# Nanobody mutants against an ABM domain-containing protein

The nanobody covers a surface formed by a helical stretch and a neighbouring strand of its target, an ABM domain-containing protein from Alphaproteobacteria. Aromatic side chains lie among acidic and polar ones across this patch. Every structure and every judgement of binding below is computed, with nothing measured.

Target sequence: MANNKPKLFLFAVIQVKPEYFSAAKAALDEIIQPTLQEPGCHVFSAFVSKDRSDTLHLFECFENEDALNAHYAQDYTTSVFKKYETWLSAPVEVTKMYASSQVSWEQFHA

Starting nanobody: QVQLVESGGGLVQPGGSLRLSCAASGFTFSRGKMTWVRQAPGKGPEWIADIEGEKPKIRDDSTKGRFTISRDNAKNTLYLQMTSLKPEDTALYYCTALYSVDGGGTRFFLYRGPGTQVTVSS

Predicted structure:
């Protein structure tokens, strides 16, 4: 009997003051590769909003809460949050999710 | 403005004990998920323990059974009690706070203190 726990998915919304958008995007872009190298990171993709010039989006997948904790502990992650202390116009917003089915998850394995 | 200030580090012999403190201000401390992280020379950061509400969690490895995390919400202070210290515990120890504005962890800020040095050496 296998006891596999589902992977932890996140949607994140980052709203910044407009004058800091380019800097905020650059800071986020710099951590994509090191985050993808974390053993517990499966997906870490950043997006710009189609309709808002001040908003970044993330789609993320980690093995579990421990893997997410490890990500938040990284030097590069805390450095981004430090820069963002004065750049954010709102708190970072995160929605935690599980895939609704095995089929839904499989598209991120290929 | 949010501040996290660690103290209690120092030089200690193998087998010794230390209690680290992290004094917090500028946010509602009881709503923070508090974490101890260490970084040894030449290594990446390693989270050790966190506490959310009154529920502690210690990473299941070489520190389990030797380290205890606790908090005092009346004093806005996070603690790490360390016992049976080993040379491999030598590191900069710092705290982080994931402060939830909504109480549910959905909308938050993440803060980090400057750290306190622990050196375990004979």
């Amino acid at each position: 009997m296998a006891n596999n726990k589902p992977k932890l998915f996140l949607f994140a919304v980052i709203q910044v003051k407009p004058e800091y958008f380019s800097a905020a995007k650059a800071a986020l872009d710099e951590i994509i590769q090191p985050t993808l190298q974390e053993p517990g990171c499966h997906v870490f993709s950043a997006f710009v909003s189609k309709d808002r010039s001040d908003t970044l989006h993330l789609f993320e997948c980690f093995e579990n809460e421990d893997a997410l904790n490890a990500h938040y502990a990284q030097d590069y992650t805390t450095s981004v949050f430090k820069k963002y202390e004065t750049w954010l116009s709102a708190p970072v917003e995160v929605t935690k999710m599980y895939a609704s089915s095995q089929v839904s998850w499989e598209q991120f394995h290929a | 403005q949010v501040q996290l200030v660690e103290s209690g580090g120092g030089l200690v012999q193998p087998g010794g004990s230390l209690r680290l403190s992290c004094a917090a201000s500028g946010f509602t401390f009881s709503r923070g998920k508090m974490t101890w992280v260490r970084q040894a020379p030449g290594k990446g950061p390693e989270w050790i323990a966190d506490i959310e509400g009154e529920k502690p969690k210690i990473r299941d490895d070489s520190t389990k059974g030797r380290f205890t995390i606790s908090r005092d919400n009346a004093k806005n202070t996070l603690y790490l009690q360390m016992t049976s210290l080993k040379p491999e515990d030598t590191a900069l120890y710092y705290c982080t706070a994931l402060y939830s504005v909504d109480g549910g962890g959905t909308r938050f800020f993440l803060y980090r203190g400057p750290g306190t040095q622990v050196t375990v050496s004979s």

Residues are numbered sequentially along each chain, without an antibody numbering scheme. In the starting model, the binder's framework, CDR1 and CDR2 meet the target between Asp66 and Thr78. CDR3 lies over target Tyr72 and Phe81 and pairs its backbone with the strand at Val92 and Val94. Each mutant is made from, and compared with, the baseline, meaning the best design so far.

## CDR3 along the target strand

T106L is predicted to be neutral. Binder Thr106 makes a backbone hydrogen bond with target Val94. Leucine preserves that bond and also rests its side chain against target Val94 and Lys96. The added contact brings no evident advantage here, and the starting design remains the baseline.

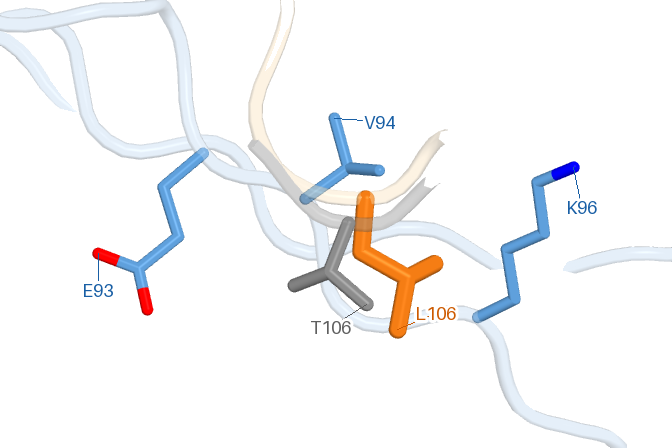
T106L beside target Glu93, Val94 and Lys96, with the old side chain in gray, the new one in orange and target residues in blue. In every panel, a dashed line is a polar contact in that particular model; the discussion ignores those that don't recur across predictions.

The double mutant T106I with R107H scores below the baseline. Isoleucine keeps the backbone bond to target Val94, while histidine touches target Pro91 as well as Glu93, the partner of the original arginine. Binder Lys33 gains a salt bridge to target Glu65, but binder Gln39 and Pro45 let go of target Asp75, and binder Phe109 leaves target Leu88. The cost cannot be assigned to either mutation alone, and neither is kept.

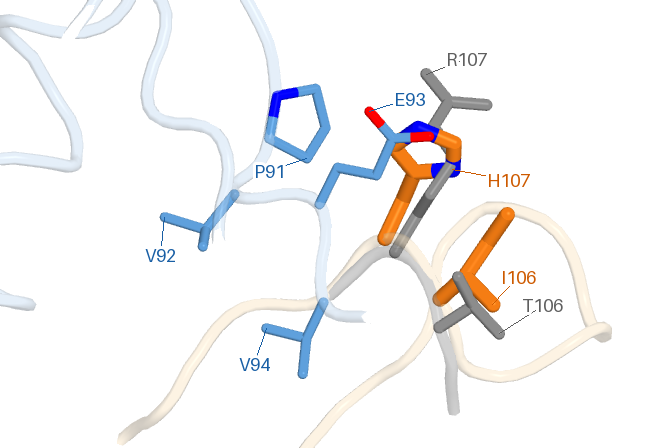
T106I and R107H along target Pro91, Val92, Glu93 and Val94.

F108Y is expected to reduce affinity. Binder Phe108 bridges the two parts of the site, lying against target Tyr72, Phe81 and Val94 while its backbone bonds to Val92. Tyrosine holds on to the strand but loses both aromatic partners, and the same contacts with target Asp75 and Leu88 disappear again. A hydroxyl is costly to bury without a partner, which may be why the ring sits differently. Phe108 stays.

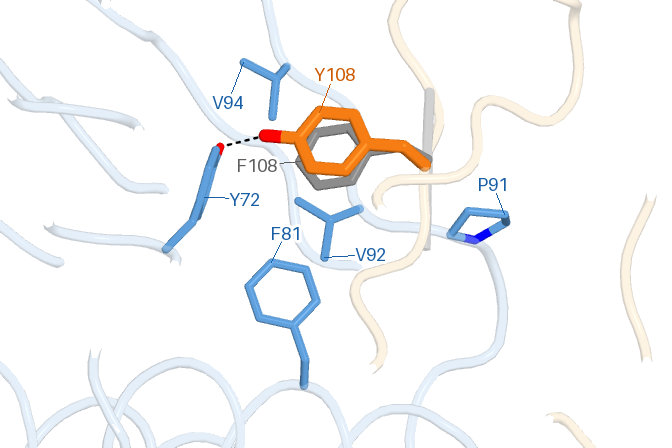
F108Y among target Tyr72, Phe81, Pro91, Val92 and Val94.

## The CDR3 loop and the helical face

With L110Y, predicted affinity is far lower. Binder Leu110 sits against target Tyr72 and Phe81, whereas the mutant cannot be placed reliably on the target, so its contacts are unknown. A larger side chain with a polar tip plausibly fits poorly against these rings. The baseline is unchanged.

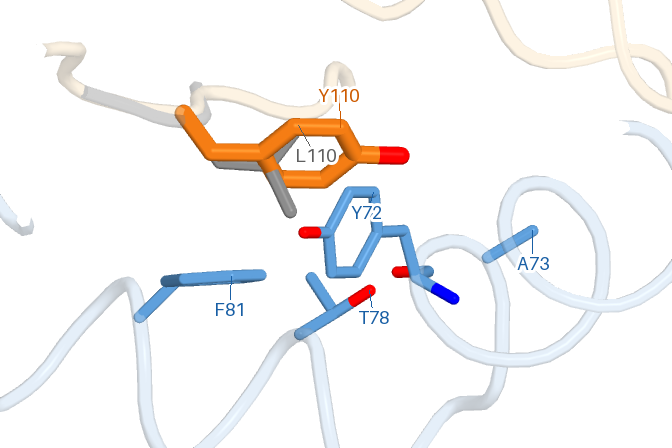
L110Y with target Tyr72, Ala73, Thr78 and Phe81.

L98V is predicted to be strongly deleterious. Binder Leu98 leans on target Tyr72, and with valine the prediction yields no trustworthy complex. Valine is shorter and branches next to the backbone, so it may fail to reach the ring or may alter how CDR3 is supported. Leucine is retained.

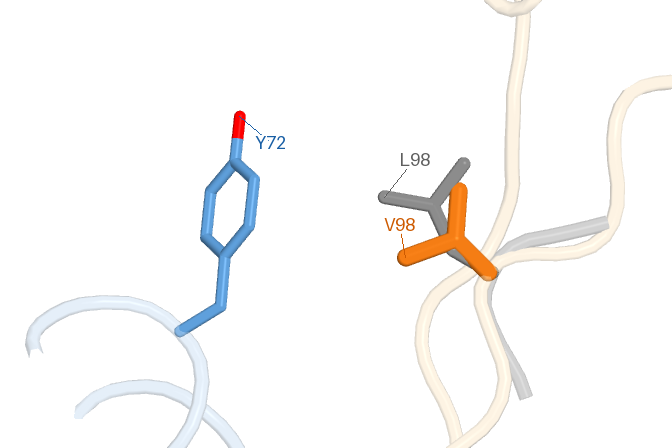
L98V next to target Tyr72.

L110F scores about level with the baseline. Phenylalanine keeps the leucine's contacts with target Tyr72 and Phe81 and extends to Thr78, while binder Phe109 picks up target Ala90. The mutation is not carried forward, but it helps interpret L110Y. Since an aromatic ring is tolerated here, the tyrosine's hydroxyl is a likelier source of trouble than its ring.

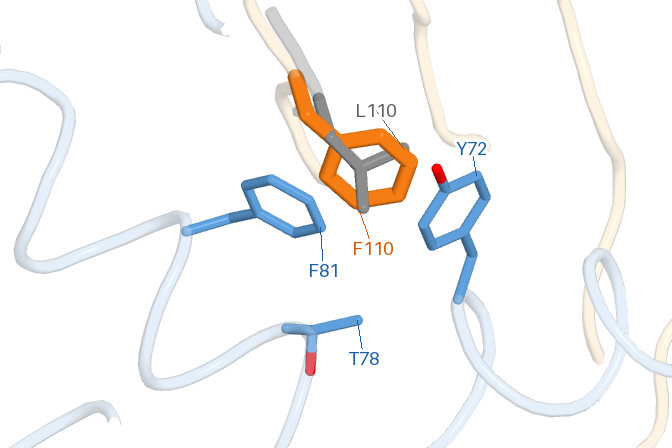
L110F with target Tyr72, Thr78 and Phe81.

G104T is expected to enhance affinity. Neither glycine nor threonine at this CDR3 position makes a lasting contact with the target, so the contacts do not explain the gain. Threonine allows fewer backbone conformations than glycine and might help hold the loop in a useful shape. The G104T mutant becomes the baseline.

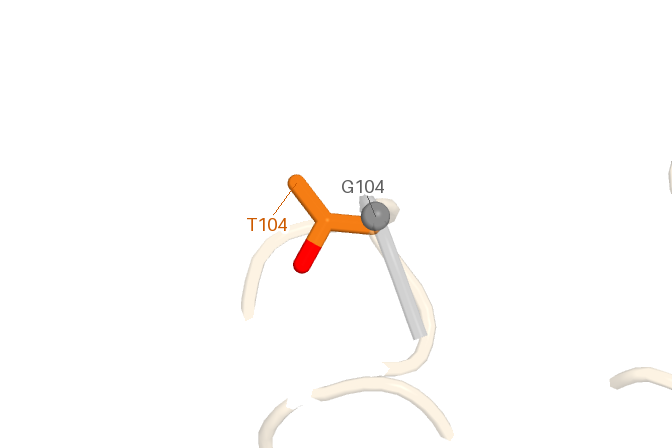
G104T, with no target residue near enough to be drawn.

L98Y is far inferior by the score. Tyrosine still touches target Tyr72, as leucine does, but binder Trp47 in the framework loses its hydrogen bond to the backbone of target Asp66 and its packing against Asp66 and Ala70. The bulkier residue may prop that part of the binder away from the helix. With both a smaller and a larger replacement faring badly, position 98 appears to need a close fit, and it remains leucine.

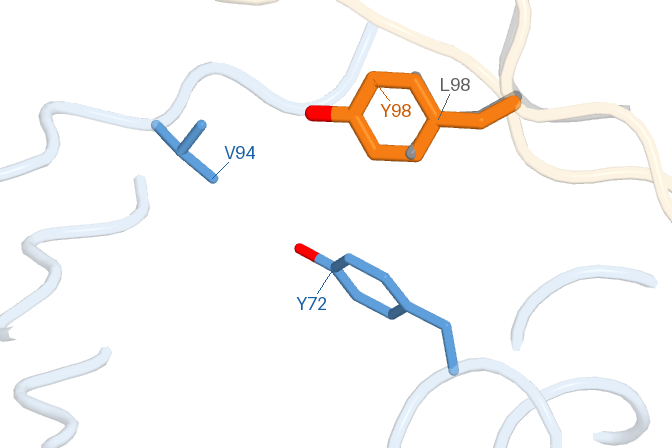
L98Y near target Tyr72 and Val94.

Combining L98V with Y111R puts predicted affinity far below the baseline. Binder Leu98 and Tyr111 normally rest on target Tyr72 and Glu85, respectively, but the double mutant has no dependable placement to inspect. L98V is strongly deleterious by itself in the earlier prediction and could account for this result, so little can be concluded about the arginine. Both mutations are dropped.

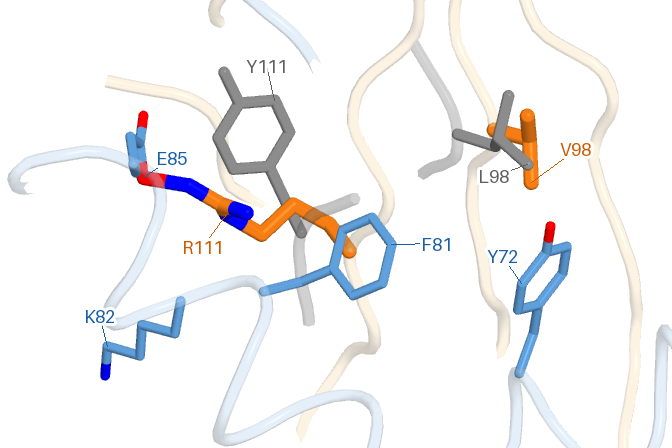
L98V and Y111R with target Tyr72, Phe81, Lys82 and Glu85.

## CDR2 at the helix and CDR3 at the strand

D50Y together with T106L scores above the baseline. In CDR2, binder Asp50 hydrogen bonds to target Asn69, and tyrosine replaces that bond with packing against the same residue. Binder Leu106 keeps the backbone bond to target Val94 and adds side-chain contact there.

T106L alone is neutral in the starting design, which hints at a role for position 50, perhaps through removal of a negative charge near an acidic part of the target. However, D50Y is not tested alone and the background now includes Thr104, so the gain belongs to the pair. Both mutations join G104T in the baseline.

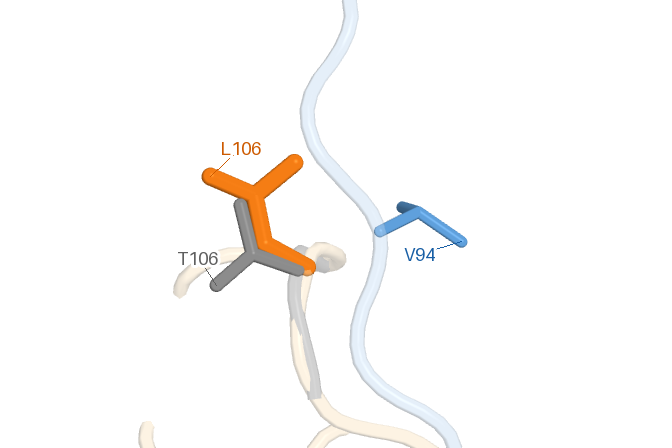
T106L beside target Val94.

F108W is expected to reduce affinity sharply. Tryptophan keeps the phenylalanine's contacts with target Tyr72, Phe81, Val92 and Val94, including the backbone bond to Val92. The visible loss is the packing of binder Leu106 against target Val94, which hardly explains so large a drop. Taken with F108Y, the result suggests a space suited to phenylalanine, with little tolerance for extra bulk or polarity. Phe108 is kept.

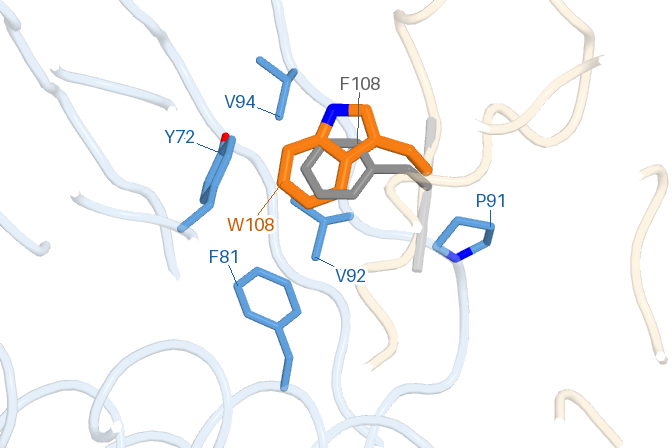
F108W among target Tyr72, Phe81, Pro91, Val92 and Val94.

F109R scores far below the baseline. Binder Phe109 lies against target Pro91, whereas arginine only grazes Pro91 and Glu85 and forms no salt bridge with the latter. The side chain of binder Leu106 also comes off target Val94. Aromatic rings pack well against proline, and a flexible, charged chain is probably a poor substitute for that flat surface. The mutation is set aside.

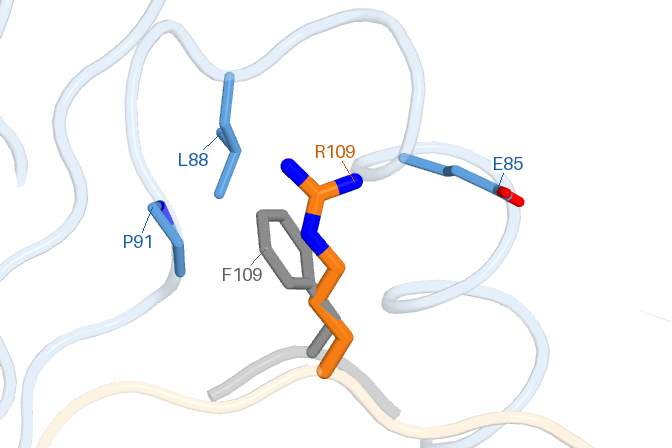
F109R near target Glu85, Leu88 and Pro91.

Y50Q leaves predicted affinity essentially unchanged. Glutamine trades the tyrosine's packing against target Asn69 for a hydrogen bond to it. An aromatic ring therefore seems unnecessary at binder position 50. The similar standing of two uncharged residues is compatible with a benefit from losing the aspartate's charge, though it does not establish one. The baseline keeps Tyr50.

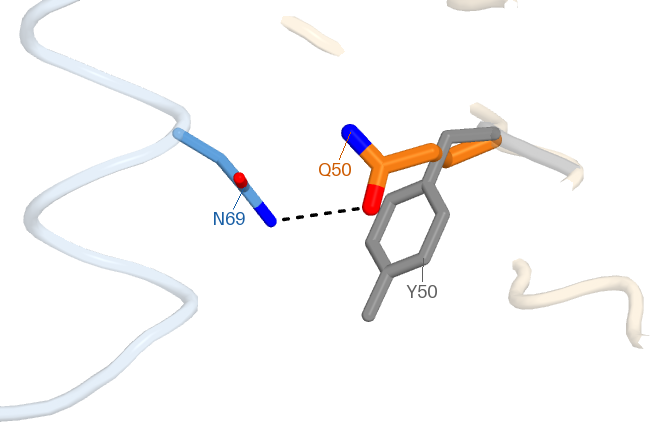
Y50Q next to target Asn69.

For R107F, the predicted effect is strongly deleterious. In this baseline, binder Arg107 runs alongside target Pro91 and Glu93, and phenylalanine retains only Glu93. Elsewhere, binder Lys33 gains a salt bridge to target Glu65 and binder Leu110 reaches target Thr78, without rescuing the mutant. Arginine's positive charge may suit the nearby glutamate even without a direct salt bridge. Arg107 stays.

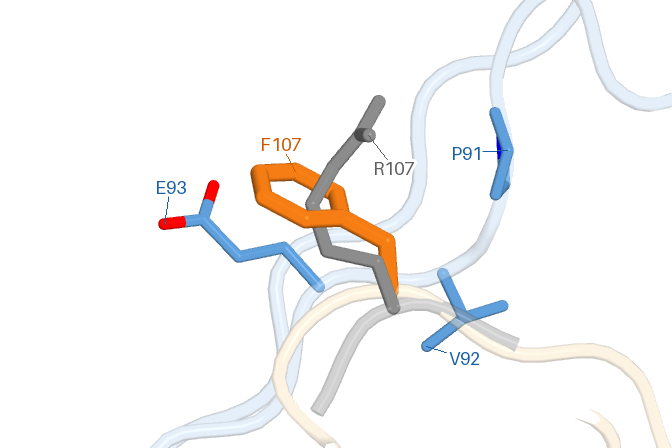
R107F along target Pro91, Val92 and Glu93.

R107Y also scores far below the baseline and is not kept. Tyrosine touches both target Pro91 and Glu93 and adds a hydrogen bond to Glu93. The salt bridge from binder Lys33 to target Glu65 appears again, while binder Leu106 loses its packing against target Val94. Every mutant with a ring at position 107 is inferior by the score, which suggests that arginine's charge or flexibility matters more than an added hydrogen bond.

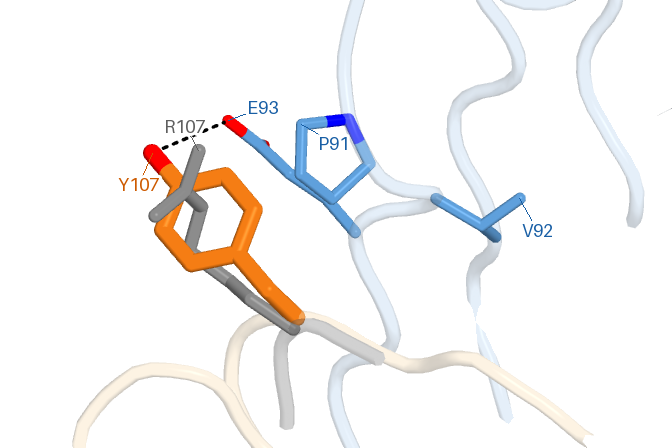
R107Y along target Pro91, Val92 and Glu93.

K57Y paired with the reversion L106T gives much lower predicted affinity. The nanobody adopts a different pose. Binder Lys57 had formed a salt bridge with target Asp66, but the tyrosine lies against target Ser49 and His57. Binder position 106 loses both its backbone bond and its packing at target Val94.

Threonine supports that backbone bond in earlier designs, so loss of the salt bridge is a plausible trigger for the move, although this mutant does not separate the two changes. Neither is carried forward.

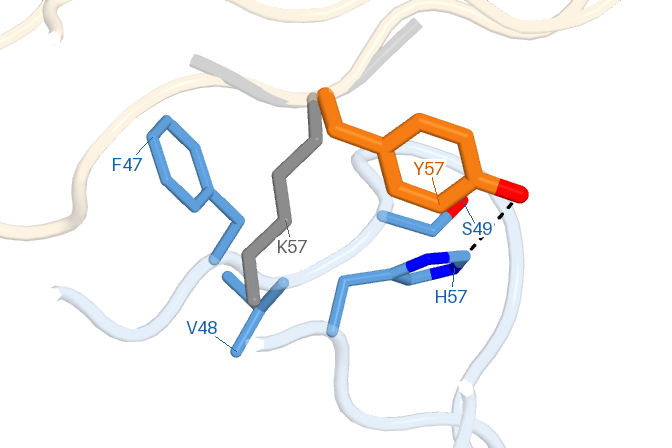
K57Y near target Phe47, Val48, Ser49 and His57, with the old binder laid onto the new pose.

## CDR3 around target Glu85 and the adjoining loop

F109W is predicted to be beneficial. Binder Phe109 touches only target Pro91 in the current baseline, while tryptophan spans Glu85, Leu88, Ala90 and Pro91. Its larger ring system seems to cover the region between helix and strand more fully. This agrees with F109R in pointing to a preference for broad aromatic surface, and it contrasts with the same substitution one residue earlier. F109W enters the baseline.

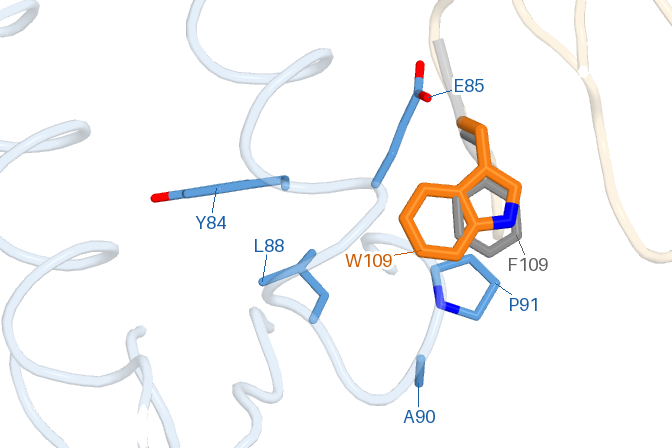
F109W with target Tyr84, Glu85, Leu88, Ala90 and Pro91.

Y111R is expected to reduce affinity greatly. Binder Tyr111 rests against target Glu85. Arginine forms a salt bridge with that glutamate but also brings its positive charge close to target Lys82. Along the strand, binder Arg107 gains a salt bridge to target Glu93, yet binder Leu106 loses its packing against target Val94 and Lys96, and binder Phe108 its packing against target Val92. Repulsion and looser packing may together outweigh the new ion pairs. Tyr111 is retained.

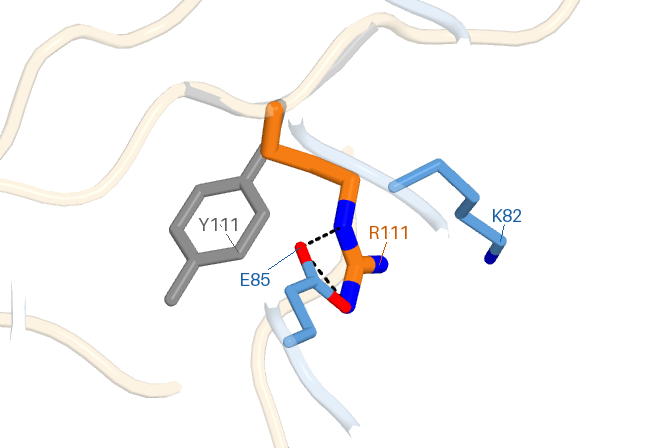
Y111R beside target Lys82 and Glu85.

## The whole interface

The best design of the series carries D50Y, G104T, T106L and F109W. It scores far above the starting nanobody, and its interface is predicted with confidence.

Final nanobody: QVQLVESGGGLVQPGGSLRLSCAASGFTFSRGKMTWVRQAPGKGPEWIAYIEGEKPKIRDDSTKGRFTISRDNAKNTLYLQMTSLKPEDTALYYCTALYSVDGTGLRFWLYRGPGTQVTVSS

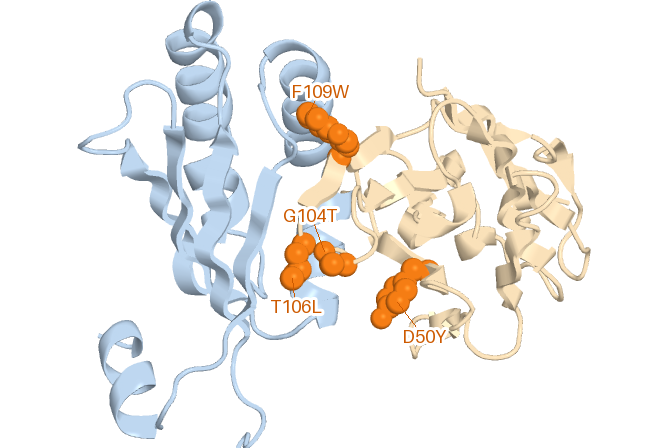
The final complex, with the target in pale blue, the binder in pale orange and the side chains that differ from the start as orange spheres.

The predictions favor a binder whose CDR3 fits closely over target Tyr72 and Phe81 and pairs its backbone with target Val92 and Val94. That means leucine at binder position 98, phenylalanine at 108, and leucine or phenylalanine at 110. Around this core, they favor tryptophan at 109 over the target loop, arginine at 107 beside target Glu93, and tyrosine at 111 against target Glu85. Threonine is preferred to glycine at 104 despite making no lasting contact. Leucine at 106 serves well alongside either tyrosine or glutamine at 50.

The favored pose also retains polar links to the helical face: binder Lys57 to target Asp66, binder Lys33 to target Asn69, and binder Gln39 and Arg112 to target Asp75. Framework residues Val37, Pro45, Trp47 and Tyr94 complete that side of the interface. Of these positions, only 57 is varied, and only in a double mutant, so their preferences remain uncertain.

The predictions disfavor a hydroxyl on the ring at binder position 108 or 110, tryptophan at 108, and either valine or tyrosine at 98. They also weigh against a ring in place of Arg107 and against arginine at 109 or 111. On this surface, a new hydrogen bond or salt bridge is not enough to raise predicted affinity, and the favored designs keep the close hydrophobic fit at the centre.